The target is an HPr family phosphocarrier protein from Haloferacales.

Target sequence: MERVVTVVPEDGLHARPAAKFVETAGEYEARVTVEPVDESRPAVAADSMLAVTGLGIKGGNSVKLVADGDDAEAVLDALEAVLTETVDESQ

Starting nanobody, numbered sequentially along the chain: QVQLVESGGGSVQAGGSLRLSCAASGNTFGLTWRGWFRQGPGKEREGVASINVRKGFAYYTDSVKGRFTISQDNAKNTIYLQMNSLKPEDTAMYFCAGEQKLYDSYGDAVFSIYWGRGTQVTVSS

Computed backbone of the complex, before any changes:
């Protein structure tokens, strides 16, 4: 099951957004990978902080998420929410 | 803290096989991901293979798919890299790595990355 998501947080997949993304991916049972849509980097494990931050994804970039498992739809929904939520760090 | 120690490196002719091991010790609670990286002469360090500790899923860089297999023995806190059909291009210092997820006082996930000292693999033609 695949989903293309445009990353909203300005920091992209770095710092707190990346930690939340990786934590979320790890809470589900599906195998999940993430890759830039432009294929500049190969797909990496969505539940590895080192791998995810190594992609260099910035806000406004698009990624392809691929999930395989019984909870694939649920994890893709959760990850999309993380990638598209505006997090107000001042609150 | 987590300590990672690699072993099993050495010299082998092209087409041969080696098995690397990486034992973890110390406070290993919360290790979520473990993997192998390598750094060849004059090159940047690159990822080779990794495994999700809880789920057991393995991931590989394209250049080693079908030749290398990562596995784990959780009772021994050890991961392995079985390297078959070795090529001179596989010559590198191989490092194991691990990611530990802990939570701060606000309940937010914090990831710490640990590295071993490395083990040399040399593949001659």
């Amino acid at each position: 099951m695949e989903r293309v998501v445009t990353v909203v947080p300005e920091d992209g997949l770095h710092a707190r957004p990346a930690a939340k993304f990786v934590e979320t991916a790890g809470e589900y049972e599906a195998r999940v990978t993430v890759e830039p849509v432009d294929e500049s980097r190969p797909a990496v494990a969505a539940d590895s902080m080192l791998a995810v931050t190594g992609l260099g994804i910035k806000g406004g970039n698009s990624v392809k998420l691929v999930a395989d498992g019984d909870d694939a739809e649920a994890v893709l929904d959760a990850l999309e929410a993380v990638l598209t939520e505006t997090v107000d760090e001042s609150q | 803290q987590v300590q990672l120690v690699e072993s099993g490196g050495g010299s082998v002719q092209a087409g041969g096989s080696l098995r690397l091991s990486c034992a973890a010790s110390g406070n290993t609670f919360g290790l979520t991901w473990r993997g192998w990286f390598r750094q060849g002469p004059g090159k940047e360090r690159e990822g080779v293979a990794s495994i999700n500790v809880r789920k057991g899923f393995a991931y590989y860089t394209d250049s080693v798919k079908g030749r290398f297999t990562i596995s784990q023995d959780n009772a021994k806190n050890t991961i392995y890299l079985q390297m078959n059909s070795l090529k001179p291009e596989d010559t590198a210092m191989y490092f194991c790595a691990g990611e530990q997820k802990l939570y701060d006082s606000y309940g937010d996930a914090v990831f710490s990355i640990y590295w071993g000292r490395g083990t040399q693999v040399t593949v001659s033609s």

All structures and binding changes here are computed predictions, not measurements.

In step 1, Y59L+F111Y is predicted to weaken binding greatly against the starting design, the first reference. The binder's Y59, in CDR2, lies against target R31, T33 and A45; leucine gives up R31 and touches V44 instead. In CDR3, F111 covers target A19, V22 and M49, while tyrosine loses A19, perhaps because its hydroxyl suits this nonpolar patch poorly. Backbone hydrogen bonds from binder R54 to target Y28 and binder A58 to target R31 also disappear.

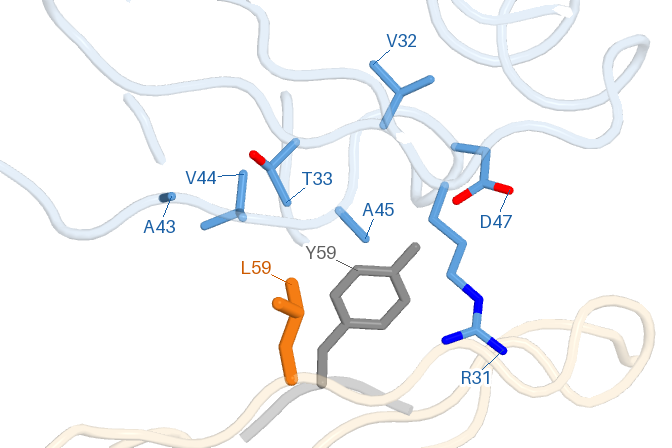
Y59L near target R31, T33, V44 and A45, with the old side chain gray, the new one orange and target residues blue. The close-ups each come from a single predicted structure, whose polar contacts are dashed; the text counts only contacts that most of the models share.

For step 2, the model suggests that K55M+F57Y+E99W+A109H leaves affinity far lower than before. No reliable complex emerges, so only the old contacts offer clues. The binder's K55 forms a salt bridge with target D47, and its E99, in CDR3, hydrogen-bonds to target S48 and the backbone of M49 and L50. Methionine and tryptophan cannot reproduce these interactions, though the other two substitutions may also contribute.

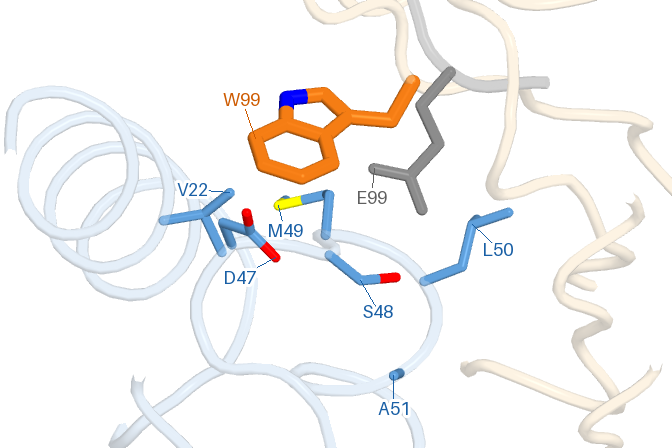
E99W beside target S48, M49 and L50.

Step 3 tries K55S+Y59N, and the predicted call is sharply reduced binding. Besides pairing with target D47, the binder's K55 hydrogen-bonds to the backbone of target A25, Y28 and A30, where a helix ends and exposed carbonyls can welcome a positive charge. Serine is probably too short and makes no lasting contact. Binder N59 trades the tyrosine's packing for a hydrogen bond to target R31, and binder R54 loses its salt bridge to target E29.

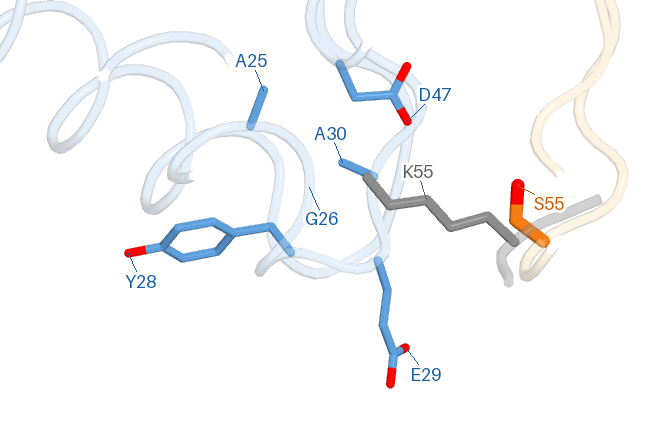
K55S near target A25, Y28, A30 and D47.

The binder in step 4 carries Y59W+E99K and is expected to underperform the reference by a wide margin. The model cannot place it with confidence. Binder E99 sits at target M49 and L50, at the start of a helix, where free backbone NH groups typically favor a negative charge. Lysine plausibly conflicts with that site, although the bulkier ring at binder position 59 could also interfere.

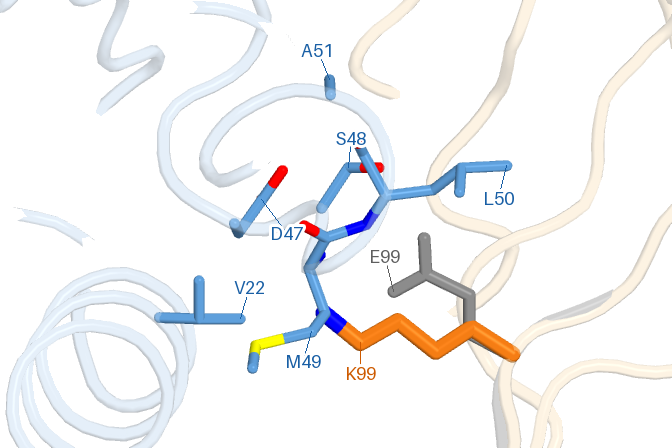
E99K near target S48, M49 and L50, with the variant laid onto the earlier design's pose.

As far as predicted binding goes, V53I+L102S in step 5 is beneficial. Neither binder position, one in CDR2 and one in CDR3, holds a steady target contact before or after. The gain appears at the binder's W33, in CDR1, which adds packing on target A45 and hydrogen bonds to the side chain and backbone of D47. An indirect effect on loop shape is possible, but the contacts do not show how. This variant becomes the reference.

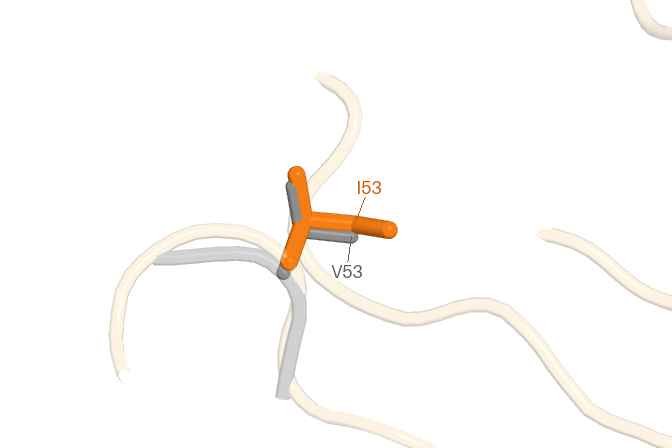
V53I, with no target residue close enough to be drawn.

In step 6, the W33Y+F111L variant shows poorer modelled binding. Binder Y33 keeps the tryptophan's packing on target A45, D47 and S48 and a hydrogen bond to D47, but loses the bond to its backbone. The binder's F111 now spans target A19, V22, E23 and M49, whereas leucine reaches only V22 and M49. The smaller side chain seems to leave part of this helical surface uncovered.

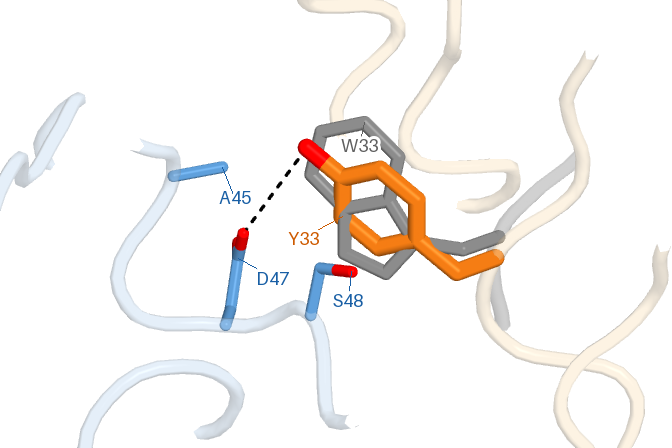
W33Y beside target A45, D47 and S48.

Step 7, N52R+E99F+D104L+F111W, is predicted to weaken binding severely and yields no trustworthy arrangement. It replaces the binder's N52, which hydrogen-bonds to target D47, and removes the E99 carboxylate that binds target S48, M49 and L50. It also enlarges the ring at binder position 111 and drops D104, which only grazes target R16. Lost polar anchors and crowding are both plausible causes.

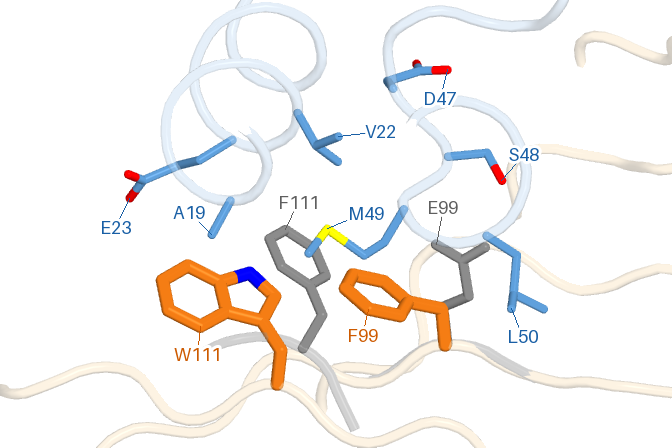
E99F+F111W near target A19, V22, S48, M49 and L50, with the variant laid onto the earlier design's pose.

For step 8, the model suggests that W33Y+A109V leaves affinity higher than before. Binder Y33 hydrogen-bonds to target D47 and packs against D47 and S48, but no longer reaches A45. In CDR3, A109 touches only target E23, while the larger valine adds nonpolar contact with A19. Binder E99 and Y103 gain packing on target L50 and E23, respectively. Since W33Y appears here too, the decline in step 6 more likely stems from F111L. Both substitutions carry forward into the new reference.

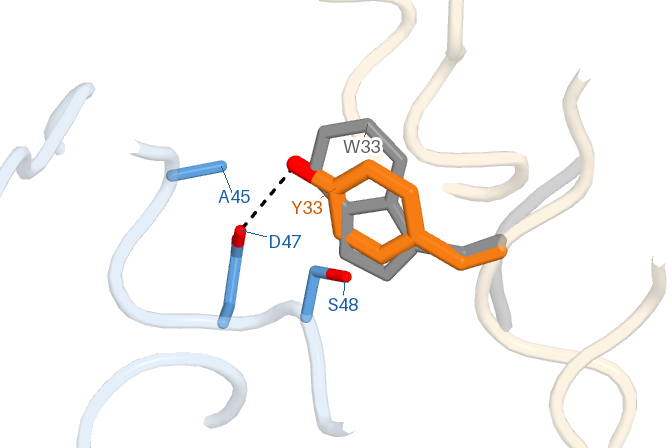
W33Y with target A45, D47 and S48.

Step 9 tests F57I+Y103L+V109N+I113V, and the prediction is a steep drop in binding. The binder's Y103 hydrogen-bonds to and packs against target E23; leucine has no donor and loses the contact. Binder N109 keeps E23 but leaves A19, and Y33 loses its bond to target D47. Binder I57 and V113 still touch target R31 and L50, respectively, so the weakened hold on the helix bearing E23 is a likely contributor.

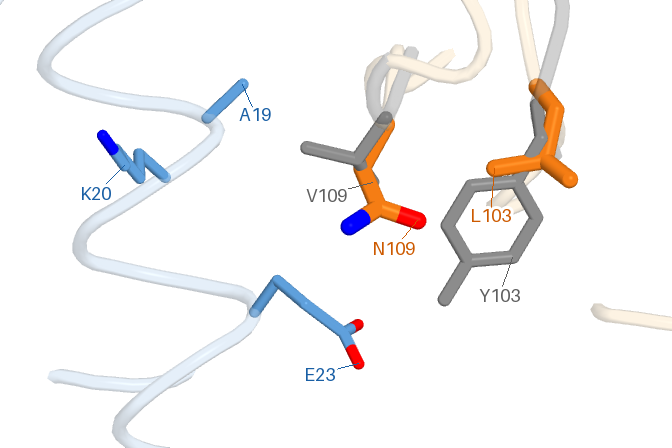
V109N+Y103L beside target A19, K20 and E23.

With F57E+V109K, the step 10 binder is expected to fall far short of the reference, and its placement is uncertain. Both substitutions put charges where nonpolar binder residues pack: F57 against target R31, and V109 against target A19 and E23. Although R31 and E23 offer opposite charges, these sites may value close packing more than a possible salt bridge.

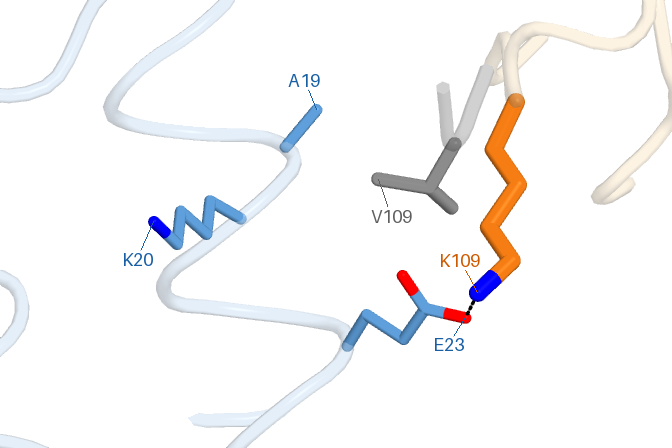
V109K near target A19, K20 and E23.

For predicted binding, R54P+F57I+Y106D+V110L in step 11 is strongly detrimental. The binder's R54 hydrogen-bonds to the backbone of target G26 and Y28 and pairs with E29. Proline can do neither and only brushes target R31, which binder I57 no longer holds. The binder shifts, with its R34 taking over from Y33 at target D47 and S48. Binder positions 106 and 110 make no steady contact in either form, which points toward CDR2 as the cause.

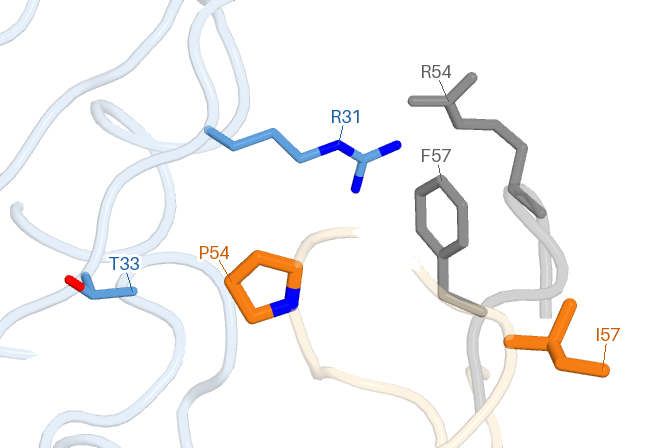
R54P+F57I near target R31 and T33, with the old binder laid onto the new pose.

In step 12, the R54N+D108V variant shows much poorer computed binding. Two salt bridges go together: binder R54 to target E29, and binder D108, in CDR3, to target R16. Neither replacement is charged, and neither keeps a target contact. The neighboring binder K55 also loses its packing on target E29 and its bond to the A30 backbone, suggesting that R54 helps seat the loop.

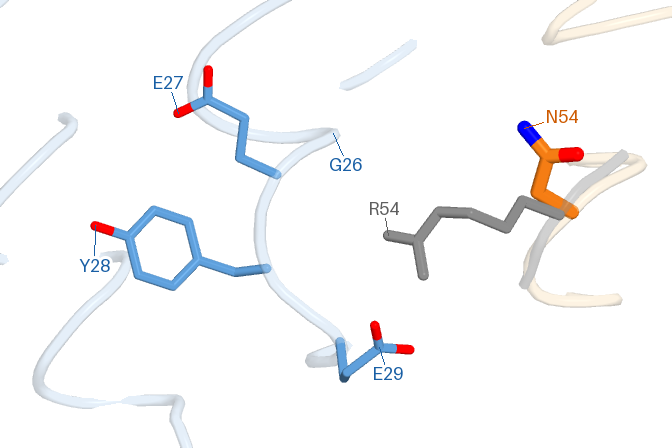
R54N near target G26, Y28 and E29.

Step 13, R54Y+F57Q, is predicted to weaken binding substantially. Binder Y54 retains none of the arginine's contacts with target G26, Y28 and E29. Binder Q57 keeps the packing on target R31 and adds a hydrogen bond to the E29 backbone, which apparently cannot make up for the loss. Farther away, binder F111 slips off target E23.

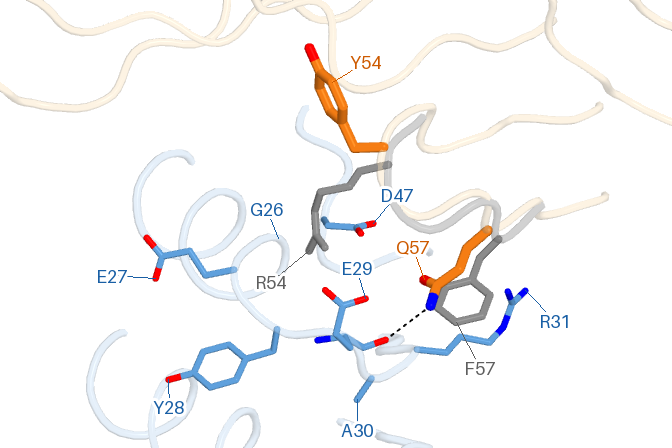
F57Q+R54Y beside target G26, Y28, E29 and R31.

For step 14, the model suggests that Y103F+I113S leaves affinity lower than before. Without its hydroxyl, binder residue 103 cannot hydrogen-bond to target E23 and hardly reaches it. Binder S113 still touches target L50, but offers less nonpolar surface than isoleucine. Either change could account for the decline.

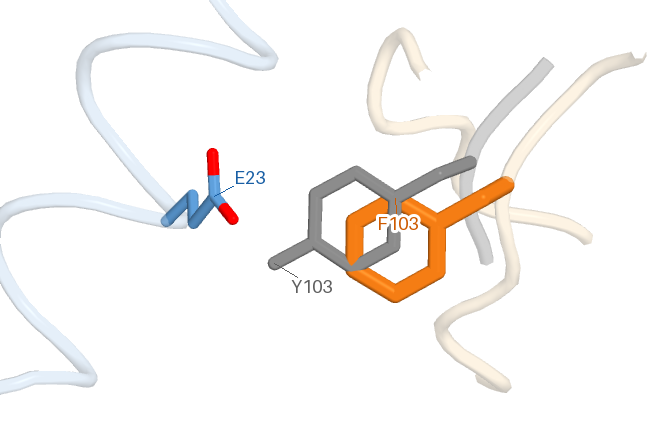
Y103F beside target E23.

Step 15 introduces Y33P+D108N, and the predicted call is greatly reduced binding. Proline loses the contacts of binder Y33 with target D47 and S48, and binder R34 moves in on them, as in step 11. Binder N108 stays against target R16 but lacks the charge for a salt bridge. The new R34 contacts, including a salt bridge to target D47, appear not to compensate.

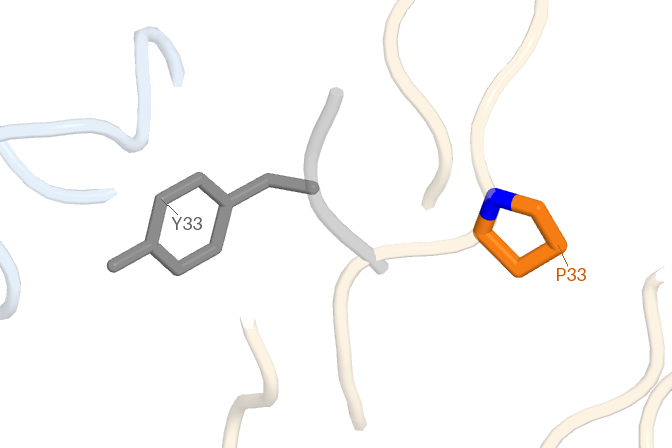
Y33P, with the old binder laid onto the new pose and no target residue close enough to be drawn.

Carrying R54K+F57L, the step 16 binder is expected to underperform the reference. Binder L57 still packs on target R31, but K54 makes no steady contact despite keeping the positive charge. Arginine's longer reach and multiple hydrogen-bond donors probably let it engage target G26, Y28 and E29 at once. The loss is milder than in the other steps that replace R54, though the accompanying substitutions differ.

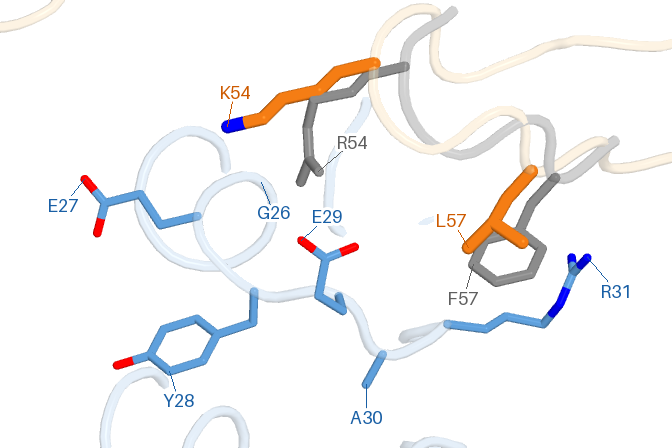
F57L+R54K near target G26, Y28, E29 and R31.

In modelled binding, Y33W+R34M+Y106D+V109A in step 17 is beneficial, and it becomes the reference. The restored binder W33 leaves target D47, hydrogen-bonds to S48 and packs on S48 and L50. Binder E99 gives up S48 and its packing on L50 but keeps its backbone bonds, while A109 touches only target E23. Because step 8 is undone, this design differs from step 5 only by R34M+Y106D, which implicates that pair. Neither position contacts the target steadily, so the effect is presumably indirect.

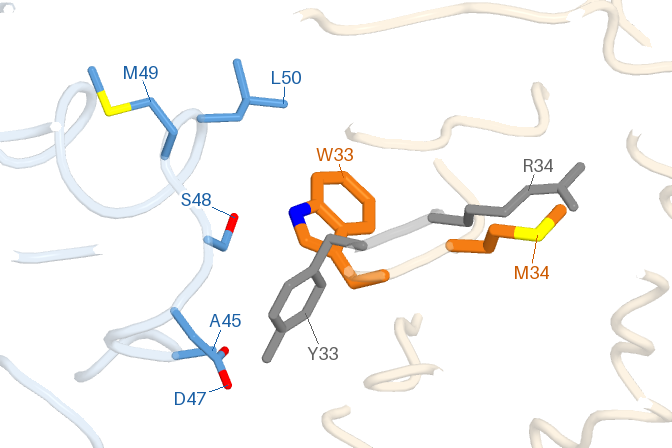
Y33W+R34M near target D47, S48, M49 and L50.

The step 17 design is the best overall and is predicted to bind far better than the start, with a confidently modelled interface. Its net changes, R34M+V53I+L102S+Y106D, all lie at positions without steady target contact.

Final sequence: QVQLVESGGGSVQAGGSLRLSCAASGNTFGLTWMGWFRQGPGKEREGVASINIRKGFAYYTDSVKGRFTISQDNAKNTIYLQMNSLKPEDTAMYFCAGEQKSYDSDGDAVFSIYWGRGTQVTVSS

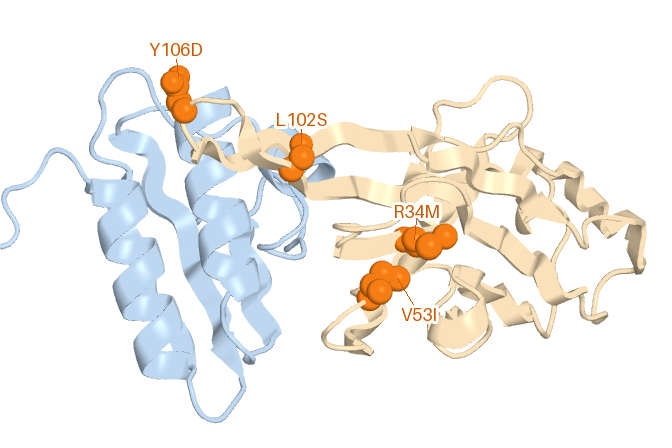
The whole final complex, with the target pale blue, the binder pale orange and side chains that differ from the start as orange spheres.

Since every step combines substitutions, preferences at single positions remain inferences. In CDR2, the predictions favor arginine at binder position 54 and lysine at 55, facing the target backbone between A25 and A30 and the acidic E29 and D47. They also favor retaining binder N52 at target D47, and the aromatic F57 and Y59 against the strand bearing target R31. In CDR3, they favor an acidic E99 at the backbone of target M49 and L50, an acidic D108 opposite target R16, and the hydroxyl of Y103 toward target E23.

For packing, the predictions favor binder F111 over target A19, V22 and M49, alanine or valine at 109, and tryptophan or tyrosine at 33 near target S48. Target L50 stays covered by the nonpolar binder residues F37, I113 and W115. The changes to avoid are removing the charged anchors, putting bulky or positive side chains at 99, introducing proline at 33 or 54, and making the packing positions polar. The predicted room for improvement lies mainly in neighboring loop positions that leave these contacts in place.